# Redesigning a minibinder for a gamma-glutamylcyclotransferase family protein

Our target was a gamma-glutamylcyclotransferase family protein from Desulfotomaculaceae, and our binder was a 71-residue minibinder. Every structure and every binding effect I describe was computed; none was measured at the bench.

Target sequence: MNAKGRGKGYELVFVYGTLLSGHRNNYYLKNSKFVSIGKVKGLALYDVTESYPGVVQEENSTVIGEVYEVNSTTLKLLDRLESNGYLYRREKFSVMIKGAAVVEAWTYLWLRPVTGAMVPLDKQPWRKVESRCS

Starting binder, the first incumbent: QSRKEIMKMLESGNLSPIFLFSALKELQRVAFIEGLAGNEKIQEQLDEIAKLIAENKGEEALEKMKKFMAQ

Predicted complex (target, then binder):
Amino acid sequence: MNAKGRGKGYELVFVYGTLLSGHRNNYYLKNSKFVSIGKVKGLALYDVTESYPGVVQEENSTVIGEVYEVNSTTLKLLDRLESNGYLYRREKFSVMIKGAAVVEAWTYLWLRPVTGAMVPLDKQPWRKVESRCS
Amino acid sequence: QSRKEIMKMLESGNLSPIFLFSALKELQRVAFIEGLAGNEKIQEQLDEIAKLIAENKGEEALEKMKKFMAQ
Repeated sequence: MNAKGRGKGYELVFVYGTLLSGHRNNYYLKNSKFVSIGKVKGLALYDVTESYPGVVQEENSTVIGEVYEVNSTTLKLLDRLESNGYLYRREKFSVMIKGAAVVEAWTYLWLRPVTGAMVPLDKQPWRKVESRCS
Repeated sequence: QSRKEIMKMLESGNLSPIFLFSALKELQRVAFIEGLAGNEKIQEQLDEIAKLIAENKGEEALEKMKKFMAQ
């Protein structure tokens, strides 16, 4: 484990969609510390709905996003937002961050059938603009 | 989203699980914005809705979402 956030009552979360800086749900992270831009190998990003993306395990794919340090209260809010266990499932992944360091962070994996388009790496971090928001 | 915009979304009658989970995200946002995220009764209502969607009980879930938005 490269990061010691757990020893201070904090967890690391890797976000890749609507929770990213500049997106509509980033305010859930308003009291959380931004750690770094990060990459996760072995995940692929899909536009699973018109409004938000999801990731699934997929060899030879990469997802770009952001790592935040969150407290237990914030983690519970994220679990509810993502309907953890039903719509997404939170699992730990190794995330390569700035300076080639590696941290372990929670990531929300999509649990439903994948019906949308893959978002290629050159269009990440995710940038879908929601209708009539912004 | 405003409560009115969310209610309009719910009145569409769409019962697909993805649509209903998307609507539930909006209810979670309302609870958060209104300072209700720590309220145990509110969270029990939202958890029950999530379970109903997952069990393919979309009509029940939709009715409970409408009640949540009306209170």

## R to S at position 29

We began on the binder's second helix. R29 lay against the target's R24, Y27 and Y28 and hydrogen-bonded to N25 and Y27, though its positive charge sat close to that of R24. The substitution put a serine there.

The binding outcome for R to S at position 29, measured against the incumbent, was predicted to be a wash, so the starting design stayed. S29 only grazed the target's N25, Y27 and Y28, while the binder's I33 picked up contact with Y27. Losing an awkward pair of like charges may have offset the lost contacts.

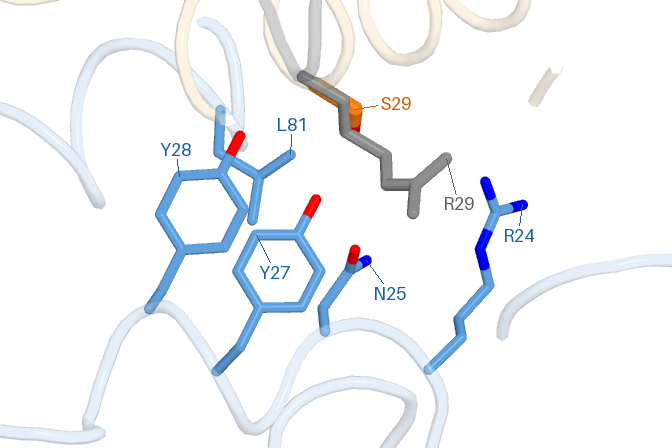
R to S at position 29 of the binder, with the old side chain in gray, the new one in orange and the target's R24, N25, Y27, Y28 and L81 in blue. The close-ups each come from a single predicted structure, whose polar contacts are dashed; the text follows the consensus of the predictions, so the two can differ.

## F to T at position 21

Next came F21, also on helix 2. Its ring sat among the target's S83, Y86, L87 and R112. Threonine is smaller and more polar.

With T at position 21, the predicted affinity of the binder for the target fell a long way, and the starting design stayed the incumbent. The model gave no trustworthy placement for the new complex, so there were no contacts to read for T21. My inference is that threonine offered too little greasy surface for this spot.

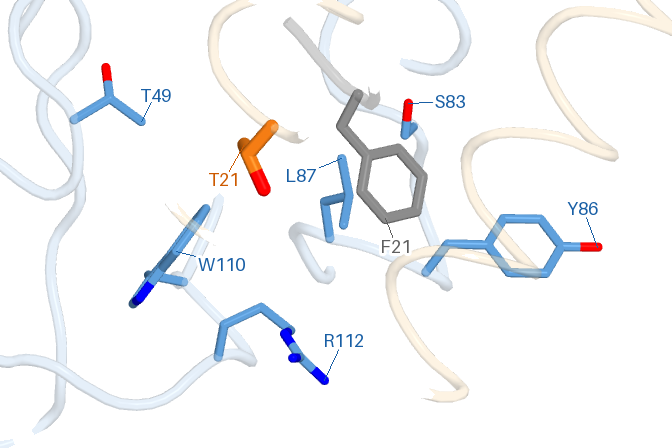
F to T at position 21 of the binder, shown with the target's T49, S83, Y86, L87, W110 and R112.

## F to S at position 32

Further along the same helix, F32 rested against the target's Y27, Y28 and L77. This substitution swapped the ring for a small polar serine.

Carrying S32, the binder was probably weaker than the incumbent, which was kept. S32 still met the target's Y28 but lost Y27 and L77. The likely reason is the loss of hydrophobic contact that a serine is too small to replace.

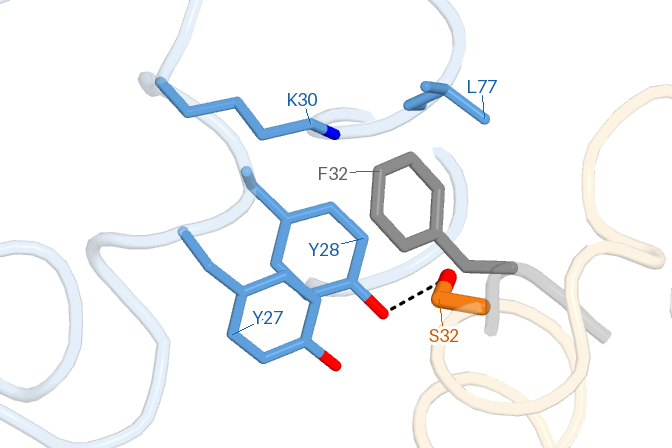
F to S at position 32 of the binder, shown with the target's Y27, Y28, K30 and L77.

## Q to M at position 43

Now to helix 3, where Q43 both hydrogen-bonded to the target's R80 and lay alongside it. Methionine is about as long but cannot make that hydrogen bond with its side chain.

The binding outcome for Q to M at position 43, against the incumbent, was predicted to be a gain, and this design became the new incumbent. M43 kept its contact with the target's R80, and the binder's E40 now formed a salt bridge with that same arginine. Perhaps a greasy neighbor suited R80 well once its charge was paired with E40.

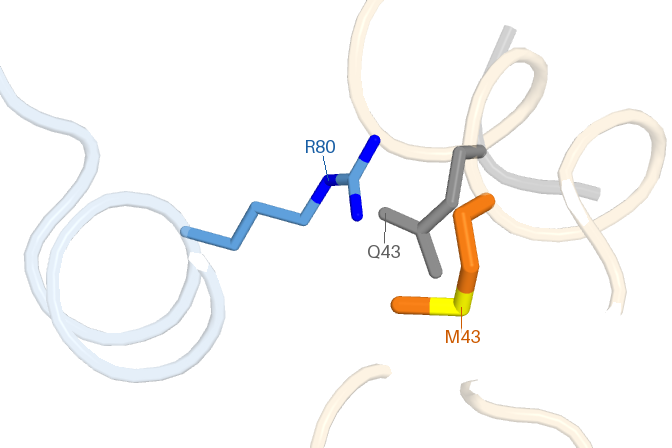
Q to M at position 43 of the binder, shown with the target's R80.

## R to Q at position 29

With M43 in place, we returned to position 29. R29 now touched the target's R24 and Y27, hydrogen-bonded to Y27, and used its own backbone to hydrogen-bond to Y28. The like charge of R24 was still nearby. Glutamine is polar but neutral.

With Q at position 29, the predicted affinity stayed where it was, and the M43 design remained the incumbent. Q29 hydrogen-bonded to the target's R24 and N25, and the binder's Q28 reached L81. Removing the charge clash may have balanced the contacts given up.

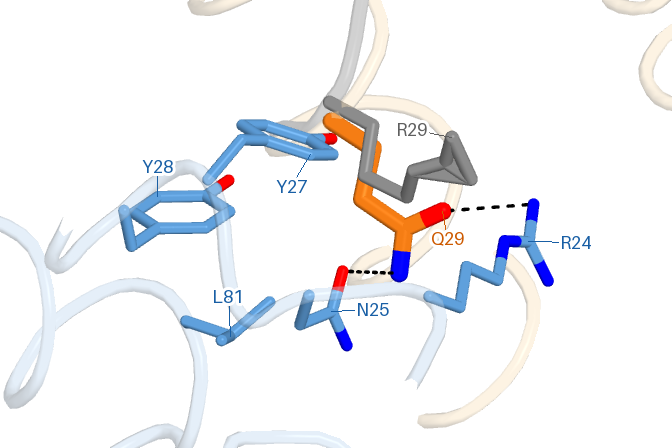
R to Q at position 29 of the binder, shown with the target's R24, N25, Y27, Y28 and L81.

## E to Y at position 26

One residue back from Q28's neighbor K25 sits a useful landmark: E26, which formed a salt bridge with the target's R24. Tyrosine is larger, aromatic and uncharged.

Carrying Y26, the binder was probably weaker than the incumbent, which held its place. Y26 made only slight contact with the target's R24 and R132. Elsewhere, the binder's D47 came against R80 while Q28 left it. The simplest inference is that an acid suited R24 better than a neutral ring did.

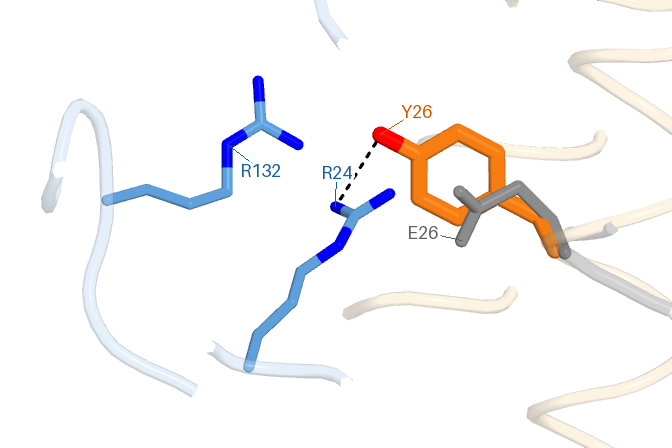
E to Y at position 26 of the binder, shown with the target's R24 and R132.

## I to R at position 33

I33, near the end of helix 2, lay against the target's Y27. The substitution traded this greasy residue for a long, positively charged one.

The binding outcome for I to R at position 33, against the incumbent, was predicted to be a gain, so the incumbent now carried both M43 and R33. Yet R33 itself made no lasting contact with the target. The binder's Q28 gained L81, and R29 lost both its hydrogen bond to Y27 and its contact there. Those changes do not explain the gain.

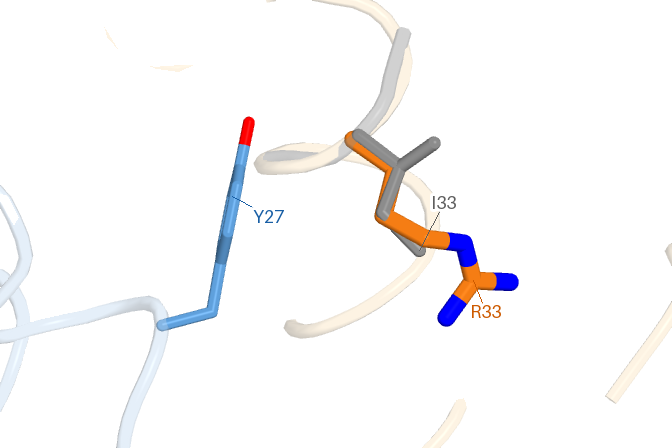
I to R at position 33 of the binder, shown with the target's Y27.

## R to S at position 29, on the M43 and R33 background

We then repeated an earlier substitution on a changed background. R29 now lay against the target's R24, with its side chain hydrogen-bonded to R24's backbone and to N25. The two like charges remained close.

With S at position 29, the predicted affinity this time fell, and the incumbent stayed. S29 only brushed the target's N25, Y27, Y28 and L81. The binder's K25 lost contact with L81 and E40 lost its salt bridge with R80, though D47 gained contact with R80. Serine was probably too short to replace what arginine did here.

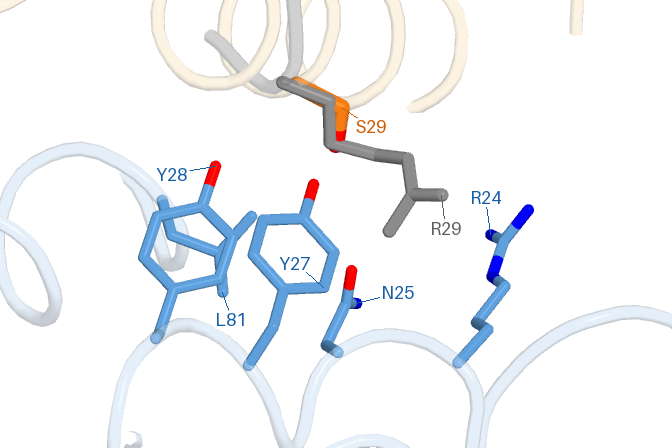
R to S at position 29 of the binder on the later background, shown with the target's R24, N25, Y27, Y28 and L81.

## D to E at position 47

On helix 3, D47 formed a salt bridge with the target's R80. Glutamate carries the same charge on a slightly longer side chain.

Carrying E47, the binder was probably much weaker than the incumbent, which we kept. The salt bridge was gone, and E47 just grazed the target's Y86, where the binder's K51 had also moved in. Since the charge was unchanged, the extra length is the likelier culprit.

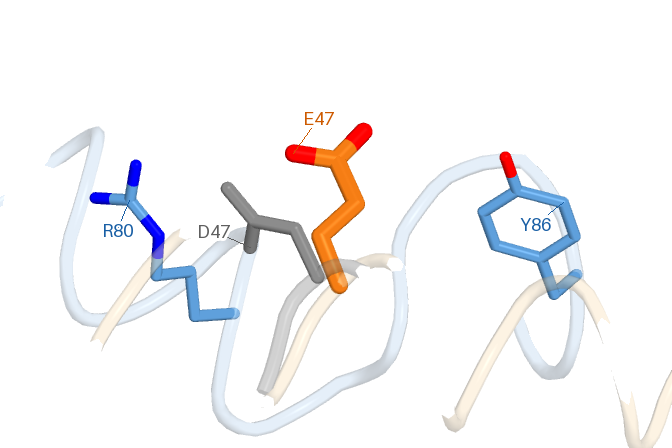
D to E at position 47 of the binder, shown with the target's R80 and Y86.

## V to Y at position 30

V30 sits on helix 2 but had no lasting contact with the target. Tyrosine made it much bulkier, and aromatic.

The binding outcome for V to Y at position 30, against the incumbent, was predicted to be a wash, and the incumbent stayed. Y30 did not settle against the target either, which probably explains why so little changed.

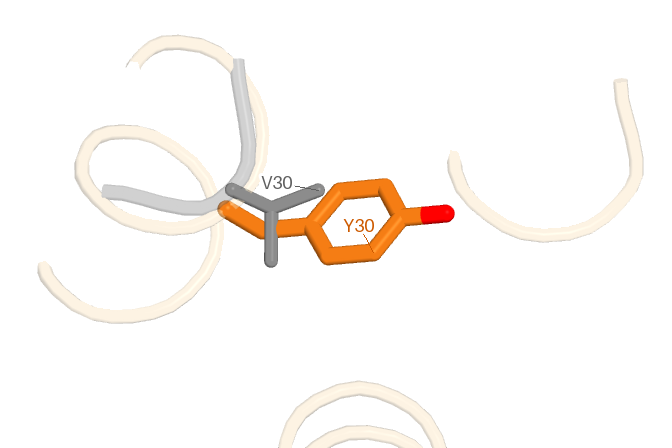
V to Y at position 30 of the binder, with no target residue close enough to be drawn.

## E to H at position 26

Back at position 26, the incumbent's E26 still had its salt bridge with the target's R24. This time the replacement was histidine, which carries no negative charge.

With H at position 26, the predicted affinity fell, and the incumbent stayed. H26 held no stable contact with the target, although the binder's K51 gained one with Y86. As with tyrosine, the missing negative charge opposite R24 is the plainest explanation.

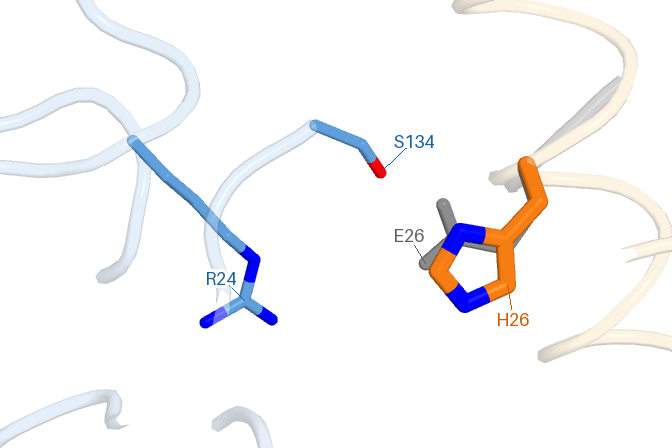
E to H at position 26 of the binder, shown with the target's R24 and S134.

## P to R at position 17

P17, at the start of helix 2, made only a slight contact with the target's R112. The substitution brought in a long, positively charged side chain.

Carrying R17, the binder was probably much weaker than the incumbent, which remained. R17 placed its positive charge near that of the target's R112, and repulsion between them is a reasonable inference.

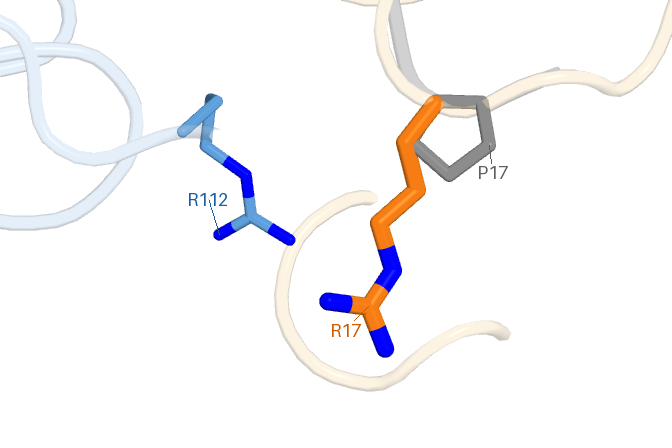
P to R at position 17 of the binder, shown with the target's R112.

## L to I at position 24

L24, on helix 2, just touched the target's S83. Isoleucine is equally greasy but branches differently.

The binding outcome for L to I at position 24, against the incumbent, was predicted to be a heavy loss, so nothing was carried forward. The whole pose shifted. I24 grazed the target's L87; the binder's I18 swapped W110 and R112 for T49; F21 swapped S83 for W110; and E26 gained a hydrogen bond to Y52. With contacts both won and lost, the list does not account for so large a drop.

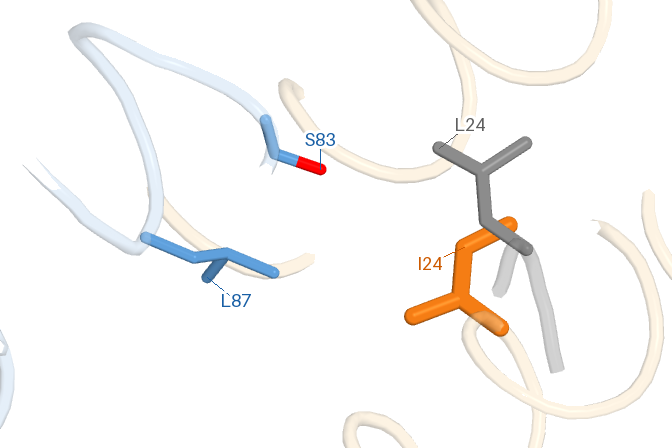
L to I at position 24 of the binder, shown with the target's S83 and L87.

## A to N at position 50

On helix 3, the small A50 sat against the target's Y86. Asparagine is bigger and polar.

With N at position 50, the predicted affinity fell steeply, and the incumbent stayed. N50 kept Y86 and added both contact and a hydrogen bond with the target's S83. Meanwhile the binder's Q28 lost L81 and E40 lost its salt bridge with R80. Perhaps the larger side chain crowded a place that suited alanine.

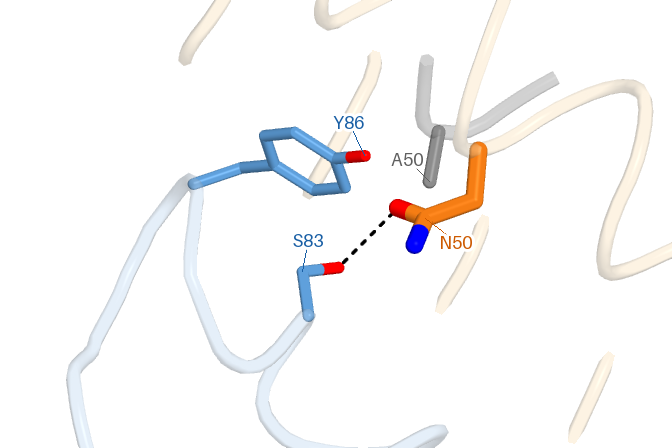
A to N at position 50 of the binder, shown with the target's S83 and Y86.

## R to K at position 29

Position 29 came up once more. The incumbent's R29 still touched the target's R24 and hydrogen-bonded to R24's backbone and to N25. Lysine keeps the length and the positive charge.

Carrying K29, the binder was probably no different from the incumbent, which stayed. K29 lay against the target's Y28 and L81, still near R24's like charge. The binder lost E26's salt bridge with R24 and Q28's backbone hydrogen bond to Y28. Lysine's long chain may have made up for those losses.

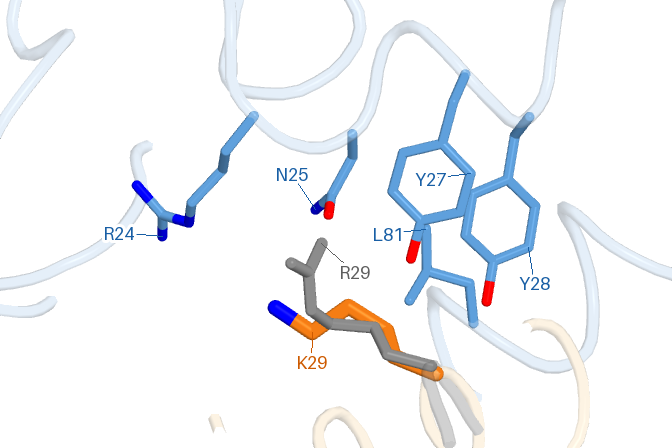
R to K at position 29 of the binder, shown with the target's R24, N25, Y27, Y28 and L81.

## L to F at position 24

Finally, position 24 again, where L24 just touched the target's S83. Phenylalanine is larger and aromatic.

The binding outcome for L to F at position 24, against the incumbent, was predicted to be a wash, and the incumbent stayed. The pose shifted here too. F24 settled on the target's L87, and the binder's F21 left S83 for V48, T49 and Y52, while I18 lost W110 and R112. The new greasy contacts may have paid for the old ones.

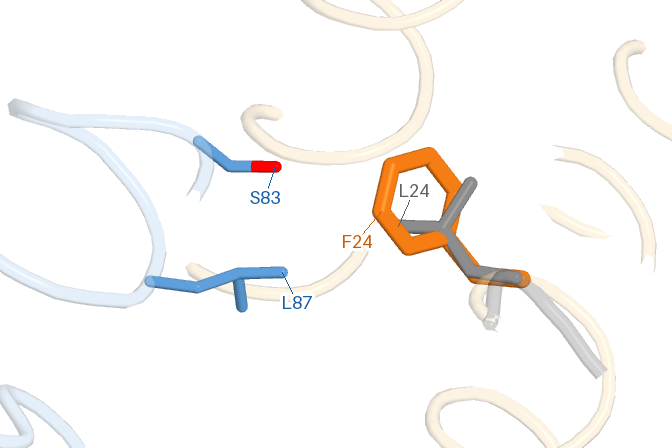
L to F at position 24 of the binder, with the old binder laid onto the new pose and the target's S83 and L87 shown.

## The final design

The best design overall was therefore the starting binder with two substitutions, Q to M at position 43 and I to R at position 33. It was predicted to bind better than the start.

Final binder: QSRKEIMKMLESGNLSPIFLFSALKELQRVAFREGLAGNEKIMEQLDEIAKLIAENKGEEALEKMKKFMAQ

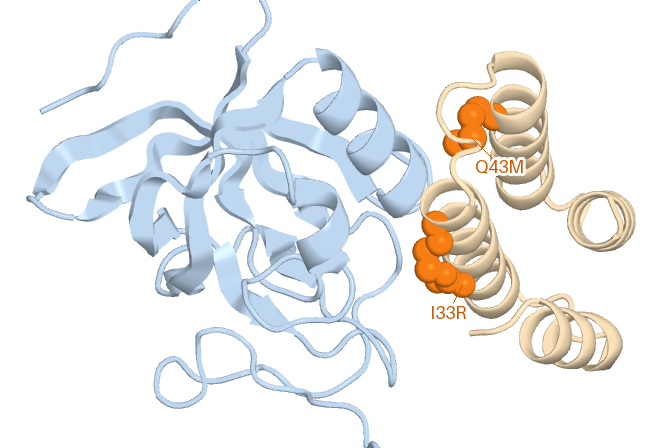
The whole final complex, with the target in pale blue, the binder in pale orange and the side chains that differ from the start as orange spheres.

## What this target wants from a binder

The predictions favor a greasy face on helix 2. Large aromatic side chains did best at 21, among the target's S83, Y86 and L87, and at 32, against Y27, Y28 and L77; small polar replacements lost at both. I18, S22 and K25 also make contacts, but were never tested.

Charge needs matching to the target's arginines. An acid is favored at 26, facing R24, though K29 broke that salt bridge at no predicted cost. Aspartate is favored over glutamate at 47, facing R80. A positive charge at 17, near R112, is best avoided.

Position 29 tolerates lysine and, on the earlier background, glutamine. Serine was neutral at first and costly later, after M43 and R33 had both arrived, so we can't say which of them mattered. At 43, methionine is favored beside R80. Arginine is favored at 33, for reasons the contacts leave open.

Keep alanine at 50, near Y86. At 24, leucine and phenylalanine look equivalent, while isoleucine is best avoided. Position 30, away from the target, seems free to vary.